Designing a small binder for tubulin-specific chaperone A

How can a small protein cover an oily patch while also satisfying the charges around it? That was the problem posed by tubulin-specific chaperone A from the Colletotrichum acutatum species complex, whose largely helical site set leucine, isoleucine and phenylalanine among acidic and basic side chains.

The target sequence was: MASNQQKQPLTDAQTLMSQCDTIIDATLSFLEAEKQKVYKNINVKSLENDLVTQKILFGFCKTAYEERRAGSRNSNEDNVLKMLEPVKVSLKKVQGELRALLQTDEDGALEEAEEKTEVAFDELAGSVEKLRDILPSP

The starting binder, 63 residues long, was: STEEEIERLKEEIKELKEIEERLDAMPKESSRKSGARSRPLAKKYVKRYIEYLEKQIEELEKQ

All structures here were computed, and each outcome was inferred from how a prediction model scored the interface, with nothing measured.

The binder's first helix lay against target Val52 and Ile56, its loop approached Asp50, and its second helix ran over Leu57 and Phe60 toward Pro138. This was the initial working design, the reference against which a variant was judged.

Swapping binder Ala42 to Gly and Val46 to Glu ranked far lower. These second-helix residues had rested on target Leu57 and Phe60, and the variant could not be placed reliably. Glycine removes a methyl group and loosens helices, while glutamate brings charge to an oily surface, so either could have been responsible.

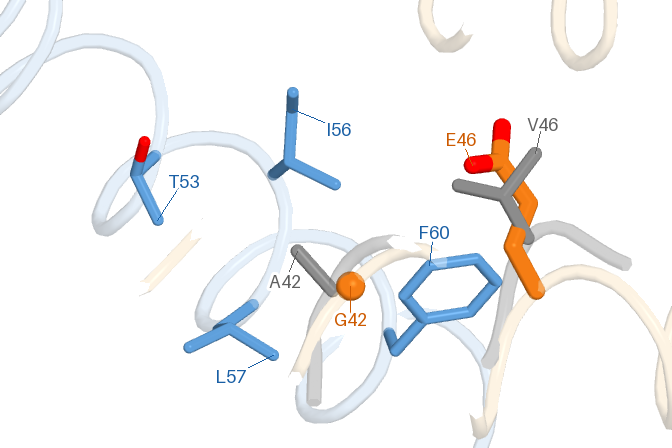
Ala42 to Gly and Val46 to Glu, laid onto the earlier pose near target Ile56, Leu57 and Phe60, with old side chains gray, new ones orange and target residues blue. These views use one predicted model apiece and draw its polar contacts as dashes; only those that persist from model to model count as bonds in the text.

Ala42 to Thr with Val46 to Ile was predicted to weaken binding greatly. Thr42 only grazed target Thr53, and Ile46 met Ile56 instead of Phe60. Binder Arg22, Leu23 and Met26 lost hydrophobic contacts too, suggesting that the added bulk displaced the binder.

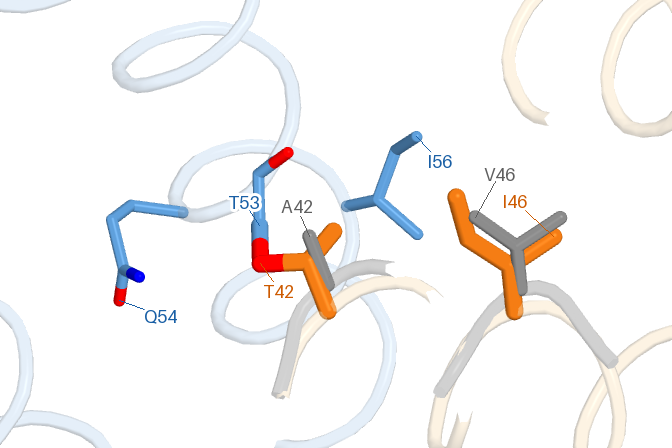
Ala42 to Thr and Val46 to Ile near target Thr53, Gln54 and Ile56, with the old binder laid onto the new pose.

Ala25 to Ser with Arg48 to Gln ranked higher. First-helix position 25 had no lasting target contact either way. In the second helix, Arg48 had hydrogen-bonded to the backbone of target Pro138, which Gln48 merely brushed, and binder Tyr49 lost its hydrogen bond to Glu67. The contacts did not explain the gain. Both swaps entered the working design.

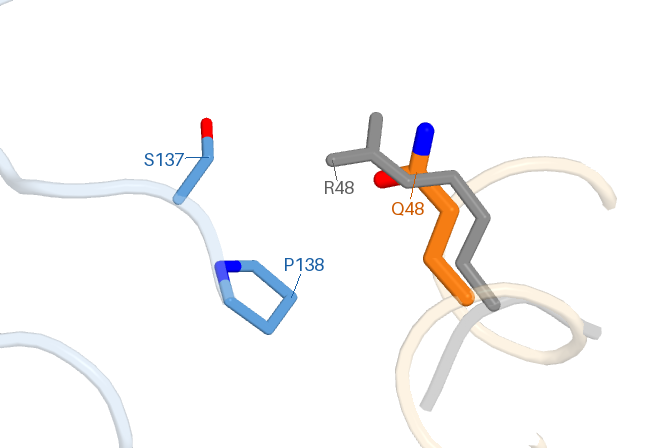
Arg48 to Gln beside target Ser137 and Pro138.

Tyr49 to Trp with Leu53 to Arg, both in the second helix, was predicted to strengthen binding. Tryptophan kept tyrosine's contacts with target Phe60, Thr63 and Pro138, reached Ala64 and Glu67, and hydrogen-bonded to Ser137. Arg53 formed a salt bridge with Glu67, where leucine had been idle. Broader coverage, charge pairing or both could have helped, and the two swaps were carried forward.

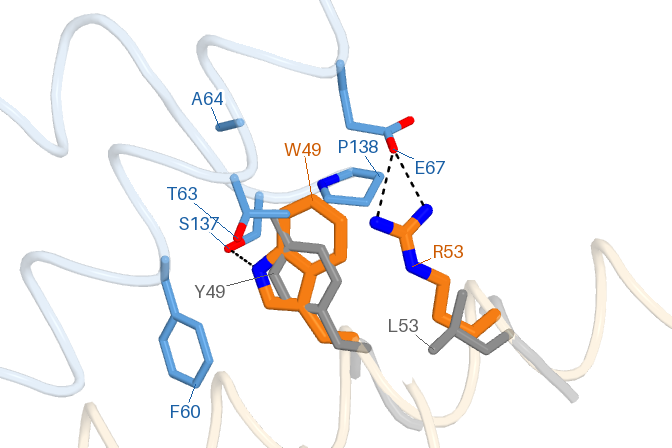
Tyr49 to Trp and Leu53 to Arg among target Phe60, Thr63, Glu67, Ser137 and Pro138.

The variant with Arg32 to Lys and Arg53 to Lys was inferior by the score. Lys53 still paired with target Glu67. In the loop, Lys32 stayed against Asp50 but lost arginine's salt bridge to it and hydrogen bond to Ser46. Arginine's broad guanidinium group may bridge such partners better than lysine's single amine.

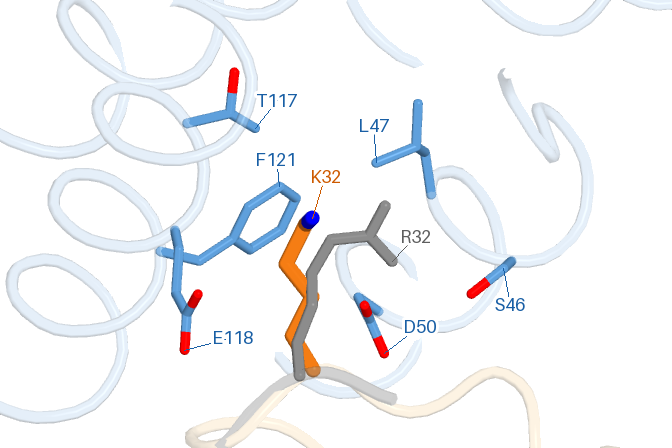
Arg32 to Lys near target Ser46, Asp50, Glu118 and Phe121.

Leu23 to Met with Ala42 to Leu ranked lower. First-helix Leu23 had leaned on target Ile56, whereas methionine only skimmed Thr53. Leu42 added Thr53 and Ile56 to its Leu57 contact, but binder Arg22 lost its salt bridge to Glu48. The larger residue may have pushed the first helix aside.

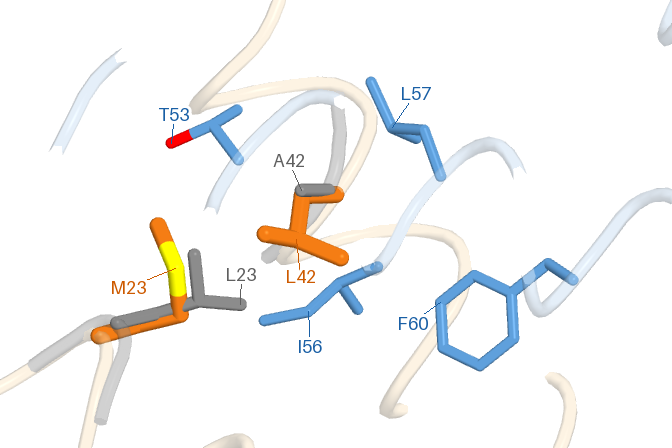
Ala42 to Leu and Leu23 to Met near target Thr53, Ile56 and Leu57.

Ser38 to Asn with Ala42 to Ile was predicted to be harmful. Second-helix Asn38 lay against target Thr53 and Leu57, giving up serine's hydrogen bond to Gln54. Ile42 spread across Thr53, Ile56, Leu57 and Phe60, while binder Arg22 and Leu23 lost their partners Glu48 and Ile56. Again, extra contact at position 42 came with losses along the first helix.

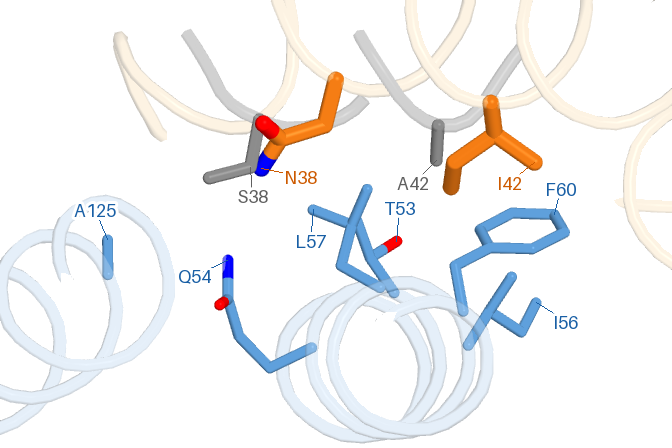
Ala42 to Ile and Ser38 to Asn near target Gln54, Ile56, Leu57 and Phe60.

Ser34 to Ala with Tyr52 to Phe left the ranking about level and was not adopted. Early in the second helix, Ala34 kept serine's contact with target Phe121 and added a backbone hydrogen bond to Asp122. Phe52 covered Pro138 as tyrosine had, so neither hydroxyl seemed essential.

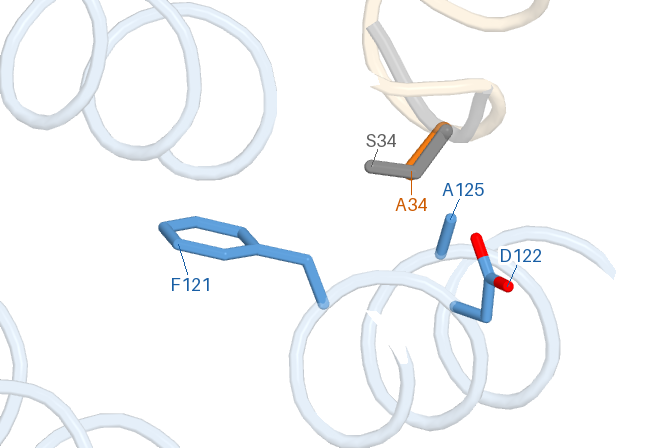
Ser34 to Ala beside target Phe121, Asp122 and Ala125.

Lys17 to Arg with Tyr45 to Ile was predicted to be harmless, though no advance on the working design. First-helix position 17 stayed off the target. Second-helix Ile45 retained tyrosine's contacts with target Phe60 and Arg132 but not Leu57, which binder Leu41 picked up, perhaps compensating.

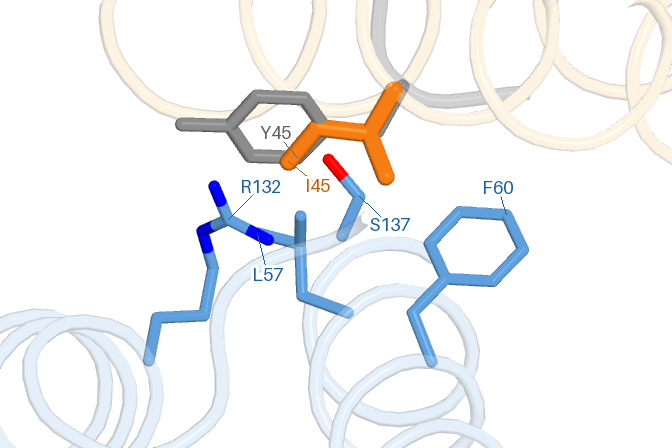
Tyr45 to Ile near target Leu57, Phe60 and Arg132.

With Arg37 to Asn and Gln56 to Asn, the variant ranked lower. These second-helix swaps removed, respectively, a salt bridge to target Glu129 and a faint contact with Glu67. Binder Arg22 also let go of Glu48. Asparagine is poorly suited to helices, so the cost may have been structural.

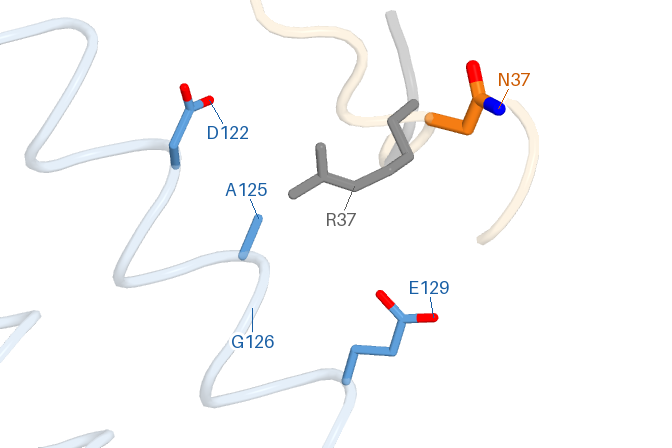
Arg37 to Asn near target Asp122 and Glu129.

Ser30 to Asn with Arg53 to His was predicted to weaken binding. In the loop, serine's hydrogen bond to target Asp50 gave way to a backbone hydrogen bond with Ser46. Histidine, shorter and mostly uncharged, did not engage Glu67. Either lost link to an acid could have mattered.

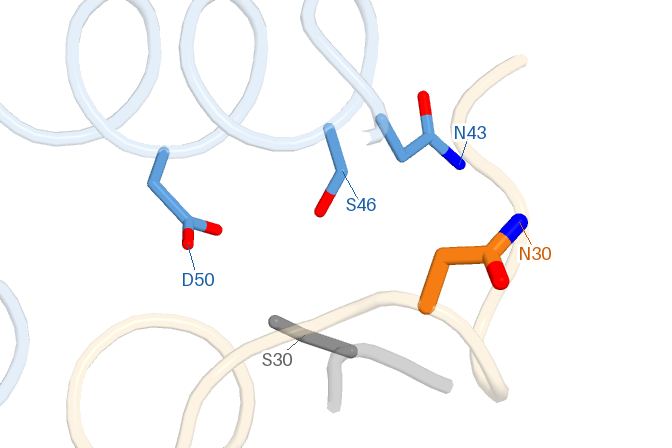
Ser30 to Asn near target Ser46 and Asp50.

Ala42 to Val with Tyr52 to Asn was far inferior by the score. Val42 touched target Ile56 as well as Leu57, but Asn52 abandoned Pro138, and binder Trp49 slipped off Ala64 and Glu67. Crowding at position 42 and losing the ring over proline were both plausible causes.

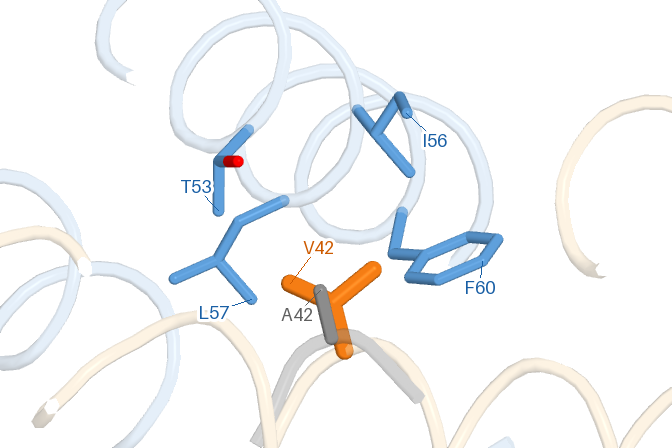
Ala42 to Val near target Ile56, Leu57 and Phe60.

Arg39 to Ile with Trp49 to Tyr ranked about the same and was set aside. Second-helix Ile39 traded a salt bridge with target Asp50 for contact with Thr53, and Tyr49 drew back to Phe60, Thr63 and Pro138. This hinted that Arg53 had supplied much of the earlier gain, although no variant isolated it.

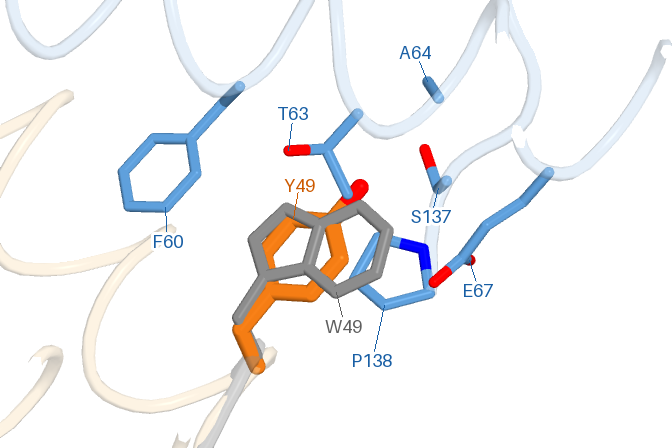
Trp49 to Tyr among target Phe60, Thr63, Ser137 and Pro138.

Ile19 to Val with Arg37 to Val made little predicted difference, so the working design stood. First-helix Val19 still reached target Ile56. Val37 gave up the Glu129 salt bridge, suggesting that its loss alone had not caused the decline seen with asparagine.

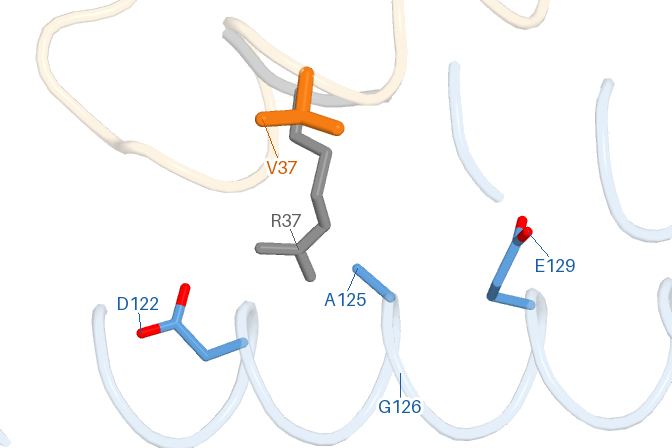
Arg37 to Val near target Asp122 and Glu129.

Ala42 to Tyr with Trp49 to Ile was predicted to be very harmful. No dependable pose emerged. A large ring had replaced the methyl against target Leu57, while the aromatic cover over Phe60 and Pro138 had been removed, and either could have spoiled the fit.

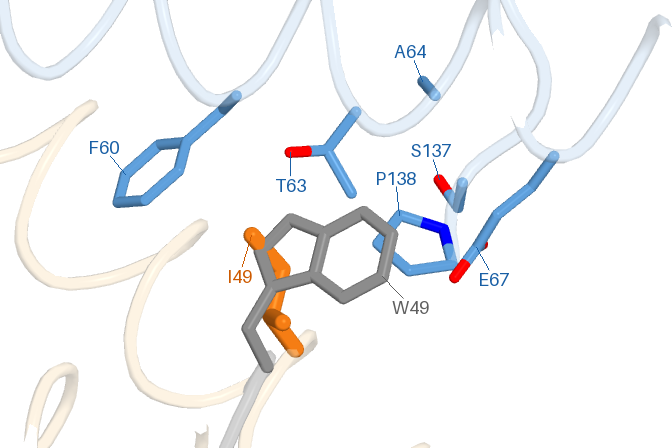
Trp49 to Ile near target Phe60, Thr63 and Pro138.

Arg22 to His with Arg37 to Ile was neutral by the score and was not kept. His22 just brushed target Val52, losing arginine's salt bridge to Glu48 but also its unfavorable closeness to Lys45, effects that may have cancelled. Ile37 left Glu129 unpaired without evident cost.

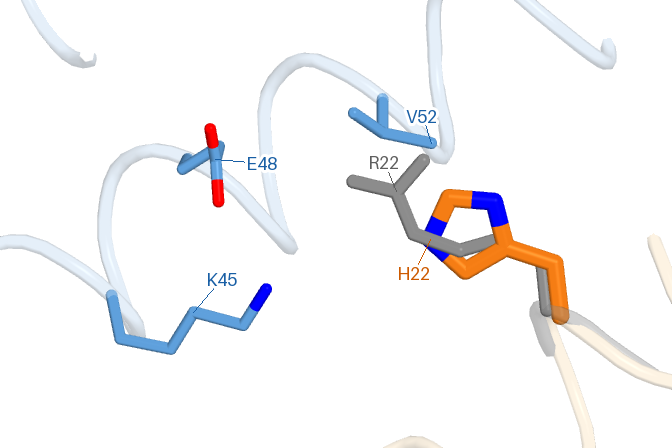
Arg22 to His near target Lys45, Glu48 and Val52.

The best design overall carried Ser25, Gln48, Trp49 and Arg53. It ranked higher than the start and had a confidently predicted interface.

Its sequence was: STEEEIERLKEEIKELKEIEERLDSMPKESSRKSGARSRPLAKKYVKQWIEYREKQIEELEKQ

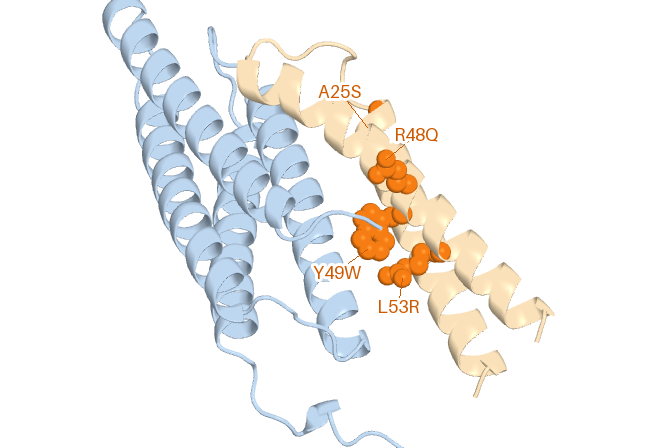
The final complex, with the target pale blue, the binder pale orange and side chains that differ from the start as orange spheres.

What did this target want? Since swaps came in pairs, each preference remained an inference. The predictions favored a close hydrophobic fit over target Ile56, Leu57 and Phe60, supplied by binder Leu23, Val46 and especially the small Ala42: every variant replacing that alanine ranked lower. They favored aromatic rings at binder positions 49 and 52 near target Pro138, Arg53 opposite Glu67, and Ser30, Arg32 and Ser38 bonding to the polar patch of Ser46, Asp50 and Gln54. The salt bridges from binder positions 22, 37 and 39 appeared dispensable. The changes to avoid were glycine or extra bulk at 42, charge or extra bulk at 46, and loss of the rings at 49 and 52.